# Reworking a nanobody against a bacterial DUF192 protein

The target, a bacterial DUF192 domain-containing protein or one domain of it: MIQQPLKSVKIYLESNPAFRITAGLCQTFSTRLLGFVFKNTLDADYGLFFPGTTSSIVNSAIHMFFVNFNLAVFWLDENYSVVDKVLAQRWHPFYAPSKPARHILELHESRLADISIGDRLIISNEK

The starting nanobody: QVQLQESGGGLVQAGGSLRLSCAASGNTYDYLFMGWYRQAPGKEREFVAAISLEGNTNYADSVKGRFTISRDNAKNTVYLQMNSLKPEDTAVYYCASPPPGYWGQGTQVTVSS

Predicted starting complex, target first:
């Protein structure tokens, strides 16, 4: 199944301006549910960003059903500061943050060490 | 509150078969993906099999050819047919779905040599 291309955003790390990621924007129920489902590969400079409207532990949970690779997952508060992170294993059913989170960022597994809890991300909408 | 209920576990001799069931409450379309996981004593919970609403399946290498996952959308139930069981398959088997779903309570499968 081939998904229609997502709108994208640029993501920068406040503490390291050389960090630059392009992320597809998952705003709808279906794009949020699918994410990387049925994808075969992921480039290290691409990811998915899941904006939210409320801070929650339960509503920030993710799944890895039919996701064929591991993901570096970062949970962000309303100010885009990282409150938790995990290396999510492929095909695992469920991961949730240890603290309430508003936004979620899913990156290539190699990026787990690039972003620390407490780091602040800058999200640039190209519009 | 539990929305996934496993059944069908038990004690079986090596080489035998069991069929596990996972009944899900609520709307069938709320369960686009469902899967089976297992946890043996002293080990982490591991993936066994998953199925999509449209019938796509995936299996762990250790069970391919022996286990078959299926679903009955009219009953909102997922099944795991386990054939050619080995002592290594002994574990608690859990049904799971993506959030807002949760783990079921688990059902014990014990395969004696």
């Amino acid at each position: 199944m081939i998904q229609q291309p997502l709108k994208s955003v640029k993501i920068y790390l406040e503490s390291n301006p050389a960090f630059r990621i392009t992320a597809g924007l998952c705003q709808t129920f279906s794009t949020r549910l699918l994410g990387f489902v049925f994808k075969n590969t992921l480039d290290a400079d691409y990811g998915l960003f899941f904006p939210g409207t409320t801070s929650s532990i339960v509503n920030s949970a993710i799944h890895m059903f039919f996701v064929n690779f591991n993901l570096a997952v970062f949970w962000l508060d309303e100010n885009y500061s990282v409150v938790d992170k995990v290396l999510a294993q492929r095909w695992h059913p469920f991961y949730a943050p240890s603290k309430p989170a508003r936004h979620i960022l899913e990156l290539h597994e190699s990026r787990l060490a690039d972003i620390s809890i407490g780091d602040r991300l800058i999200i640039s909408n190209e519009k | 509150q539990v929305q996934l209920q496993e059944s069908g576990g038990g004690l079986v001799q090596a080489g035998g078969s069991l069929r596990l069931s996972c009944a899900a409450s609520g709307n069938t379309y709320d369960y686009l993906f469902m899967g089976w996981y297992r946890q043996a004593p002293g080990k982490e919970r591991e993936f066994v099999a998953a199925i999509s609403l449209e019938g796509n399946t995936n299996y762990a290498d250790s069970v391919k050819g022996r286990f078959t996952i299926s679903r009955d959308n009219a009953k909102n139930t997922v099944y795991l047919q386990m054939n050619s069981l080995k002592p290594e398959d002994t574990a608690v088997y859990y049904c799971a779905s993506p959030p807002p779903g949760y783990w079921g309570q688990g059902t014990q499968v014990t395969v004696s040599s």

The site is largely hydrophobic. The binder's CDR1 meets target Leu33 on a helix and reaches the loop residues Val37, His63, Phe65 and Phe66. CDR2 covers those two phenylalanines, while CDR3 and the framework lie against target Ala61 to Phe65 and the loop from Trp91 to Phe94.

All structures and outcomes here are computed predictions, and nothing has been measured. Numbering is sequential along each chain, not by an antibody scheme. Each trial alters the working design, the best binder so far.

## Leu32Trp

Leu32, in CDR1, rests against target Leu33. Basically, tryptophan pushes predicted binding upward and joins the working design. It keeps that contact, and binder Phe33 now reaches target Leu33 too. The broad indole probably covers this greasy helix surface more fully.

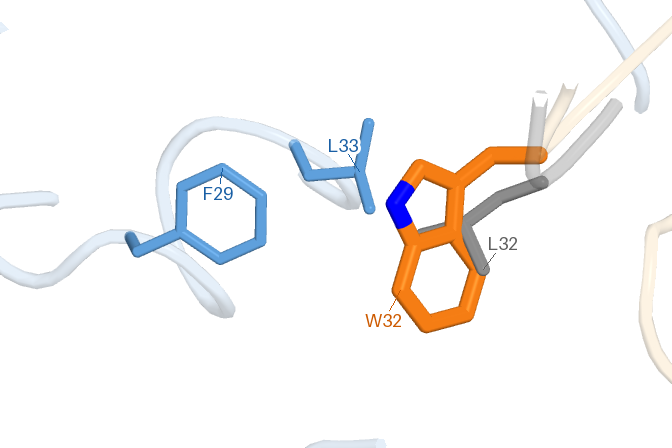
Leu32Trp beside target Phe29 and Leu33, with the old side chain gray, the new one orange and target residues blue. Here and below, any dashes link polar atoms that lie close in one sampled model; only those that persist from model to model count as bonds in the text.

## Ser52Asn and Pro98Asp

Ser52 in CDR2 touches target Phe66, and Pro98 in CDR3 lies on target His63 and Phe65. With both substitutions in place, the target is predicted to be engaged far worse, and the pair is dropped. No reliable pose emerges. Burying a carboxylate against aromatic rings could be costly, but either change may be responsible.

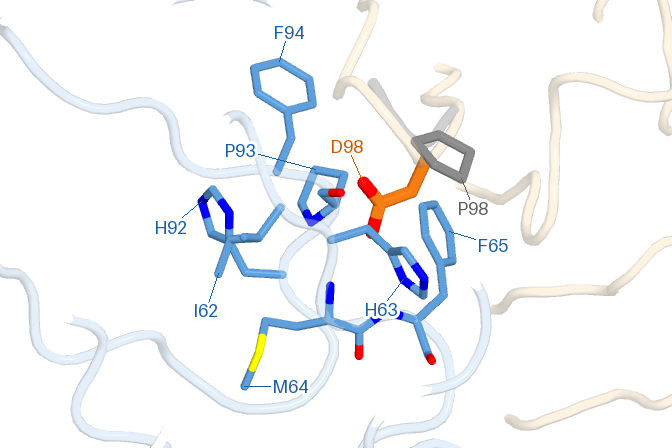
Pro98Asp overlaid on the earlier pose, near target His63, Phe65 and Pro93.

## Tyr102Val

Tyr102, in CDR3, only grazes target Phe94. According to the structural model, valine increases binding, so it is carried forward. Its contact with that ring is just as marginal, leaving the gain unexplained.

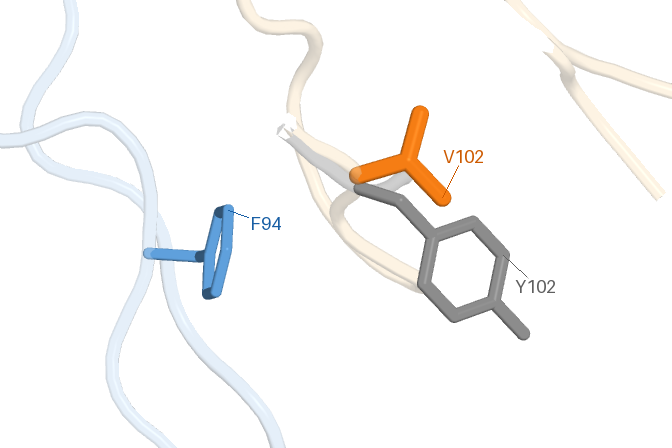
Tyr102Val beside target Phe94.

## Phe33Ile and Gly35Lys

In CDR1, Phe33 contacts target Leu33, Val37, His63, Phe65 and Phe66, while Gly35 skims target Phe65. Together the substitutions push predicted binding sharply downward and are discarded. The complex cannot be placed with confidence. Losing a central ring and squeezing in a long, charged lysine are both plausible causes.

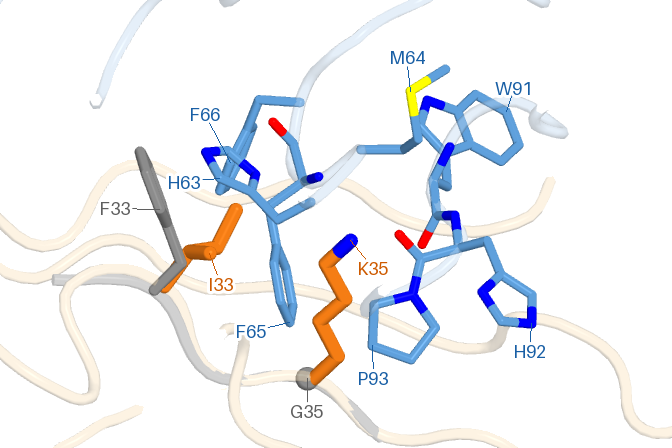
Phe33Ile and Gly35Lys overlaid on the earlier pose, near target His63, Phe65 and Phe66.

## Asn56Ile and Thr57Gly

Asn56 in CDR2 sits against target Phe38 and Phe66, and Thr57 brushes the latter. With this pair, modelled engagement is much poorer, so the working design stands. The pose becomes uncertain. Branched isoleucine may fit badly, or glycine may loosen the loop.

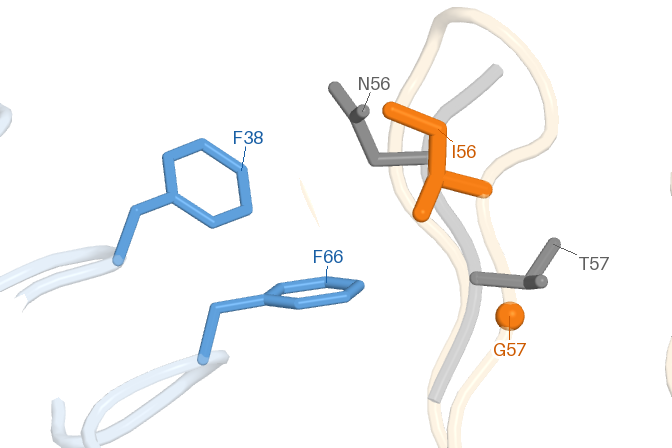
Asn56Ile and Thr57Gly near target Phe38 and Phe66.

## Tyr31Ile and Pro99Ala

Tyr31 in CDR1 has no lasting target contact, whereas Pro99 in CDR3 touches target Ala61, Ile62, His63 and Phe94. The model predicts that the pair increases binding, and both are kept.

Ile31 makes no steady contact either, and Ala99 merely grazes target Phe94. However, binder Pro100 now meets target Val58 and Ala61, and binder Tyr29 gains target Leu33. The loops seem to resettle so that neighbors do the packing, though neither substitution can be credited alone.

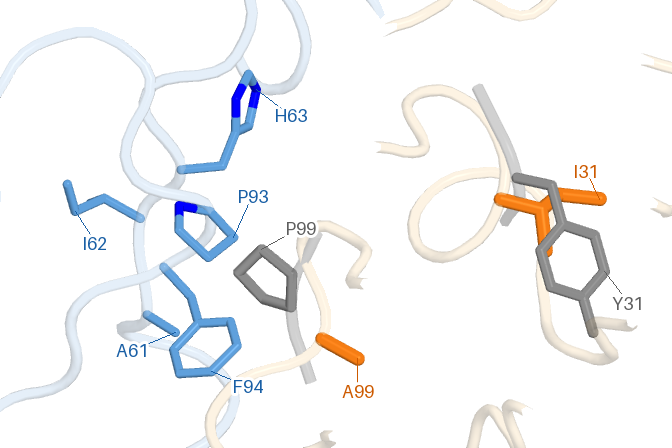
Pro99Ala and Tyr31Ile with target Ala61, Ile62, His63 and Phe94.

## Pro98Asn

Pro98 still lies on target His63 and Phe65. Asparagine nudges nothing upward: predicted binding falls, and proline stays. Asn98 keeps both contacts, but binder Tyr29 loses target Phe29 and Leu33, and binder Pro100 loses target Phe94. Proline's rigid ring probably helps set how the whole binder sits.

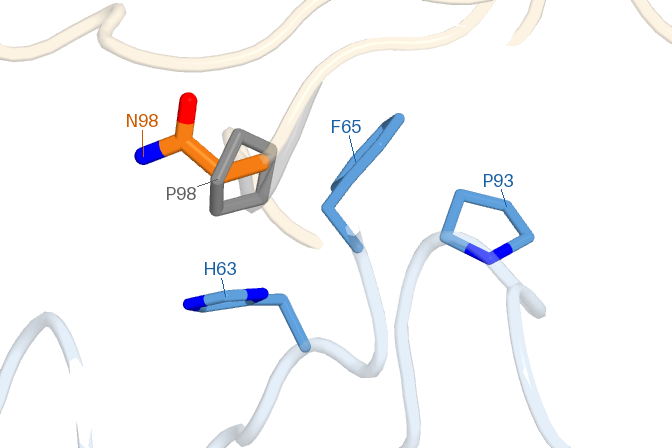
Pro98Asn beside target His63, Phe65 and Pro93.

## Asn58Phe and Pro100Phe

Asn58 in CDR2 touches target Phe66 and Trp91, and Pro100 in CDR3 touches target Val58, Ala61 and Phe94. With two phenylalanines in place, the target is expected to be held far more weakly, and neither is kept. No dependable pose is found. Even a hydrophobic site needs room for added rings, and either position may lack it.

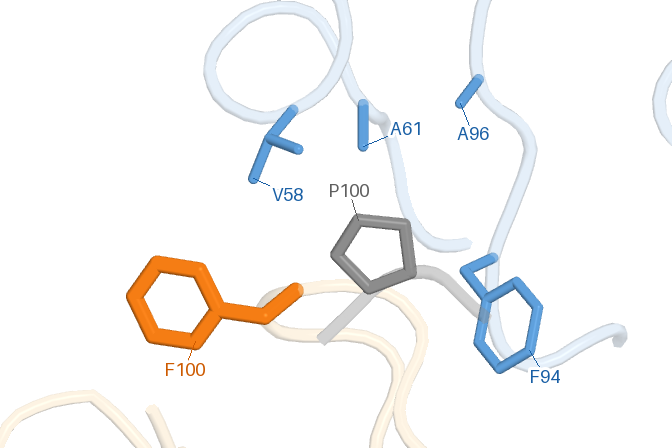
Pro100Phe overlaid on the earlier pose, near target Val58, Ala61, Phe94 and Ala96.

## Val102Ile

Val102 sits at the fringe of target Phe94. According to the model, isoleucine greatly decreases binding, so valine remains. The glancing contact is unchanged and does not explain why one extra carbon matters so much.

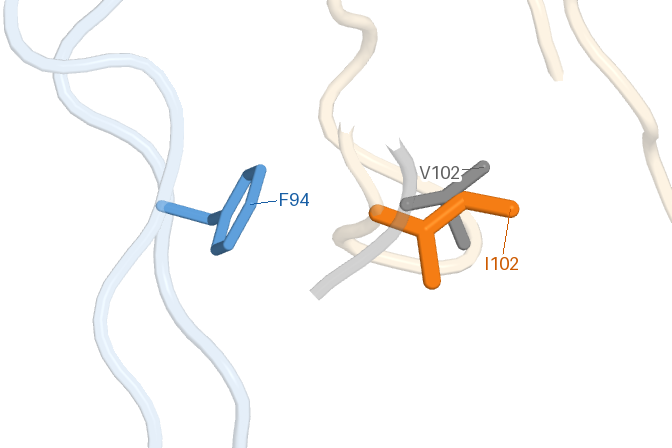
Val102Ile beside target Phe94.

## Trp32Phe

Trp32 leans on target Leu33. Phenylalanine sends predicted binding steeply downward and is set aside. It touches both Phe29 and Leu33 of the target, yet binder Pro100 loses target Phe94. Since tryptophan also beats leucine, its size and shape may seat the binder in a way smaller hydrophobes cannot.

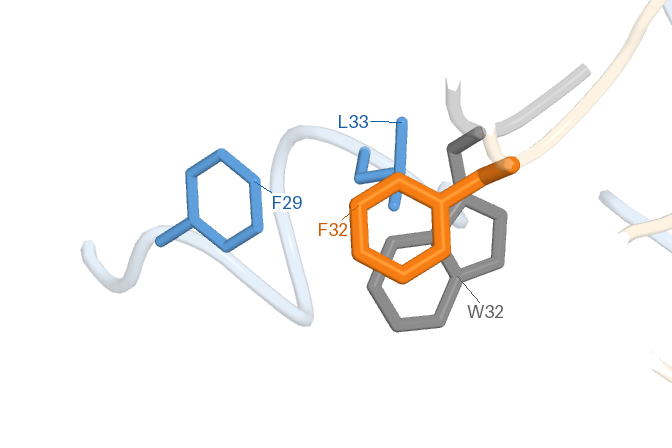
Trp32Phe beside target Phe29 and Leu33.

## Asn56Trp

Asn56 lies against target Phe38 and Phe66. With tryptophan there, computed engagement is far worse, and asparagine is retained. The model settles on no clear pose. Aromatic neighbors might seem to invite an indole, but this spot probably suits a compact side chain.

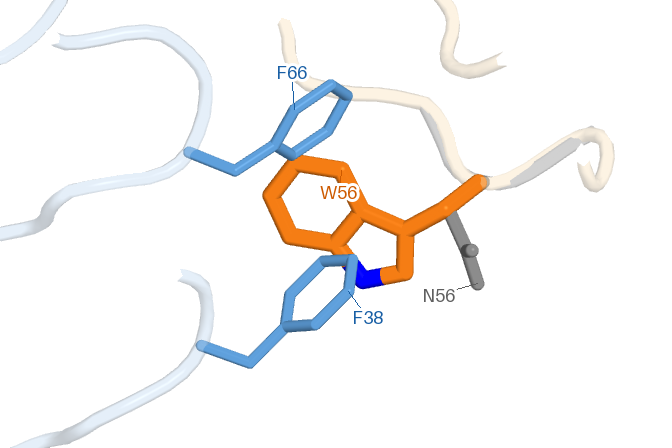
Asn56Trp overlaid on the earlier pose, near target Phe38 and Phe66.

## Phe33Tyr

Phe33 sits among target Leu33, Val37, His63, Phe65 and Phe66. The model has tyrosine decreasing binding drastically, so phenylalanine stays. One added hydroxyl is enough to leave the pose unresolved. It likely finds neither space nor a good hydrogen-bond partner in this mostly nonpolar pocket.

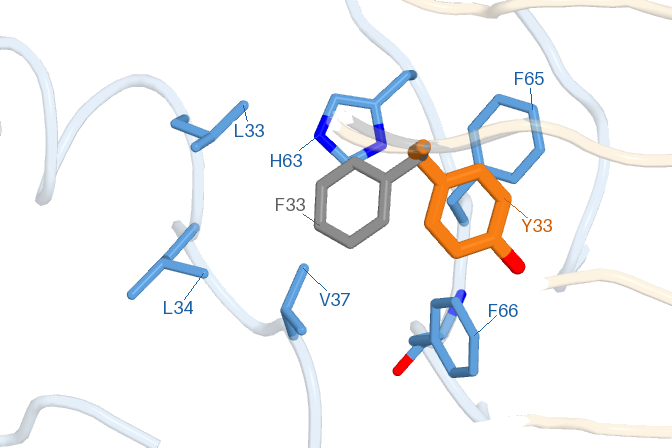
Phe33Tyr overlaid on the earlier pose, among target Leu33, Val37, His63, Phe65 and Phe66.

## Ser52Gln and Asn56Asp

Both CDR2 residues touch target Phe66, and Asn56 also meets target Phe38. The pair drives predicted binding far down and is rejected. No convincing complex forms. Glutamine adds length and aspartate puts charge beside aromatic rings, and either could disturb the packing.

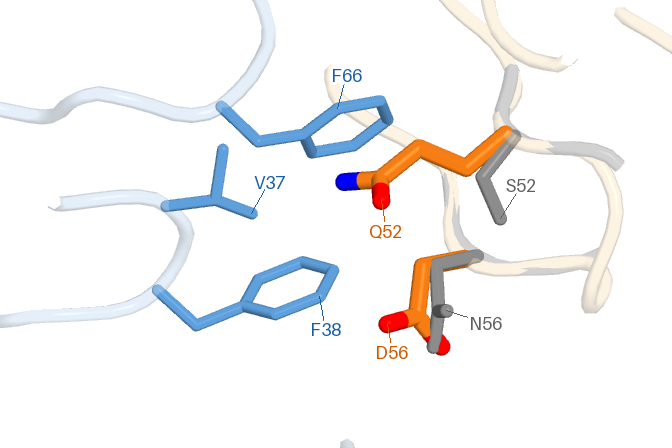
Ser52Gln and Asn56Asp overlaid on the earlier pose, near target Val37, Phe38 and Phe66.

## Ala50Ser

Ala50, in CDR2, presses its methyl group against target Phe65 and Phe66. With serine in place, the target is predicted to be engaged much less well, so alanine remains. The pose is again unreliable. A hydroxyl here would probably shed its water without gaining a polar partner.

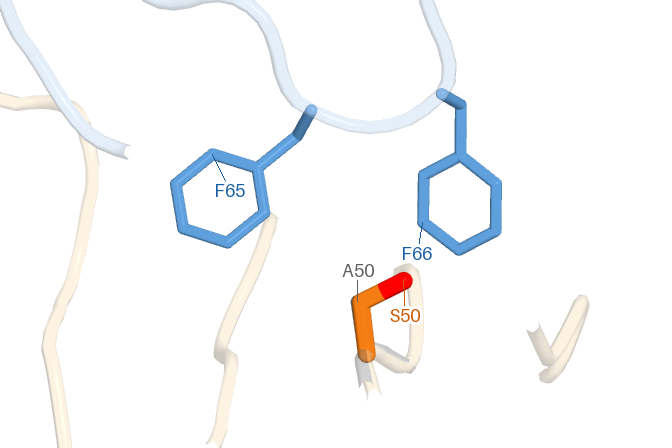
Ala50Ser overlaid on the earlier pose, near target Phe65 and Phe66.

## Ile51Met

Ile51, also in CDR2, only brushes target Phe66. According to the model, methionine decreases binding severely, and it is not adopted. Met51 has no persistent target contact, and binder Ser52 loses target Phe66. Isoleucine here usually points into the nanobody core, so it may brace the loop for its neighbors.

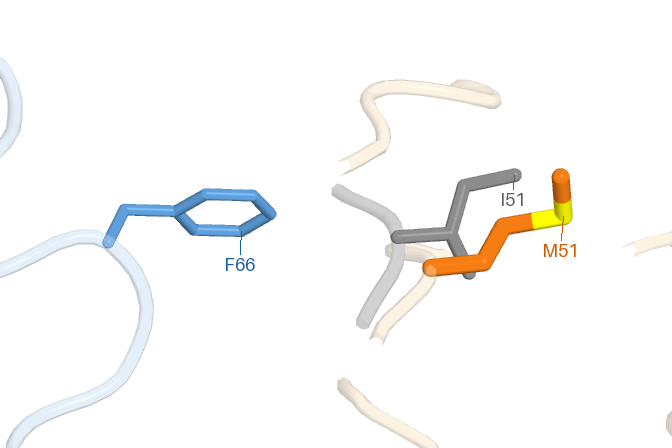
Ile51Met near target Phe66.

## Ser97Tyr

Ser97, in CDR3, lightly touches target Phe65, Pro93 and Phe94. Tyrosine pushes expected binding strongly downward, so serine is kept. The binder has no well-defined placement, suggesting that light contact here does not mean room for a ring.

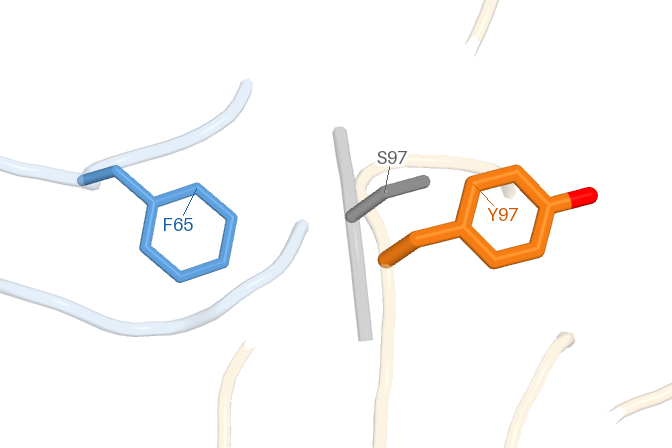
Ser97Tyr near target Phe65.

## Pro100Met

Pro100 nestles against target Val58, Ala61 and Phe94. With methionine in place, modelled engagement is far weaker, and proline stays. No trustworthy pose results, as with the pair containing Pro100Phe. A compact ring that restrains the backbone probably matters more here than hydrophobicity alone.

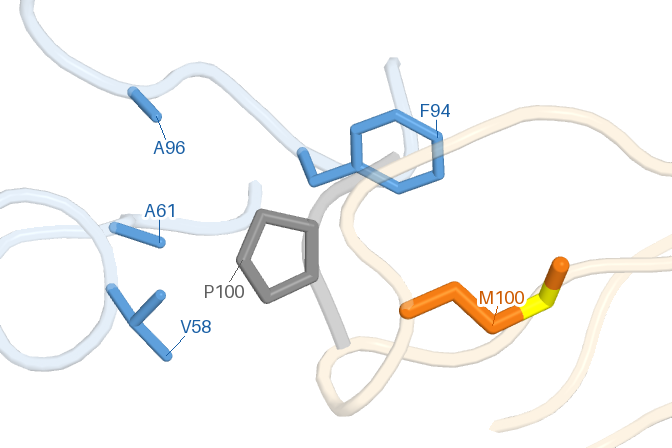
Pro100Met near target Val58, Ala61, Phe94 and Ala96.

## The resulting design

The best design overall carries Tyr31Ile, Leu32Trp, Pro99Ala and Tyr102Val: QVQLQESGGGLVQAGGSLRLSCAASGNTYDIWFMGWYRQAPGKEREFVAAISLEGNTNYADSVKGRFTISRDNAKNTVYLQMNSLKPEDTAVYYCASPAPGVWGQGTQVTVSS

It is predicted to bind far better than the starting nanobody, with a confidently modelled interface.

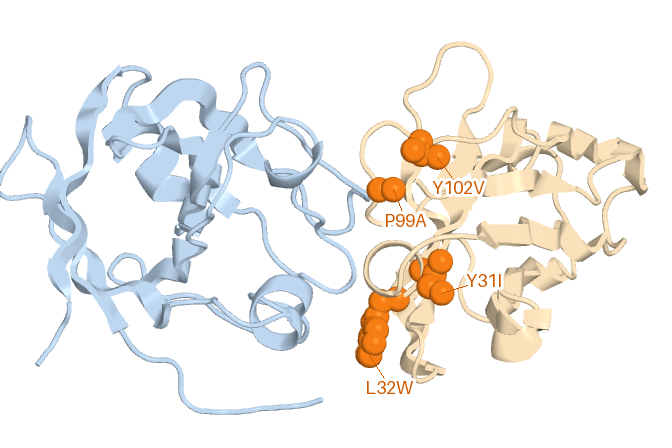
The final complex, with the target pale blue, the binder pale orange and side chains that differ from the start as orange spheres.

## What this target wants

The predictions favor closely fitted, uncharged packing around target His63, Phe65 and Phe66. On the binder, that means phenylalanine at 33, alanine at 50 and proline at 98. Asparagine at 56, supported by isoleucine at 51, suits the adjoining CDR2 surface. Ser52 and Asn58 also contact the target, but were changed only in pairs.

Toward the target's Phe29 and Leu33 helix, the predictions favor tryptophan at binder position 32, with binder Thr28 and Tyr29 adding contacts. CDR3 does best with a small serine at 97 and proline at 100, the latter against target Val58, Ala61 and Phe94. Ile31 and Ala99 are supported only together, and the preference for valine at 102 is unexplained.

The binder's Tyr37, Phe47, Ala96 and Trp103 cover the target loop from Trp91 to Phe94, with Tyr37 hydrogen-bonding to the backbone of target Trp91. None was varied.

The predictions argue against hydroxyls at binder positions 33 and 50, large rings at 56 and 97, and replacing proline at 98 or 100. Added charge fares badly too, although it always arrives with a second substitution.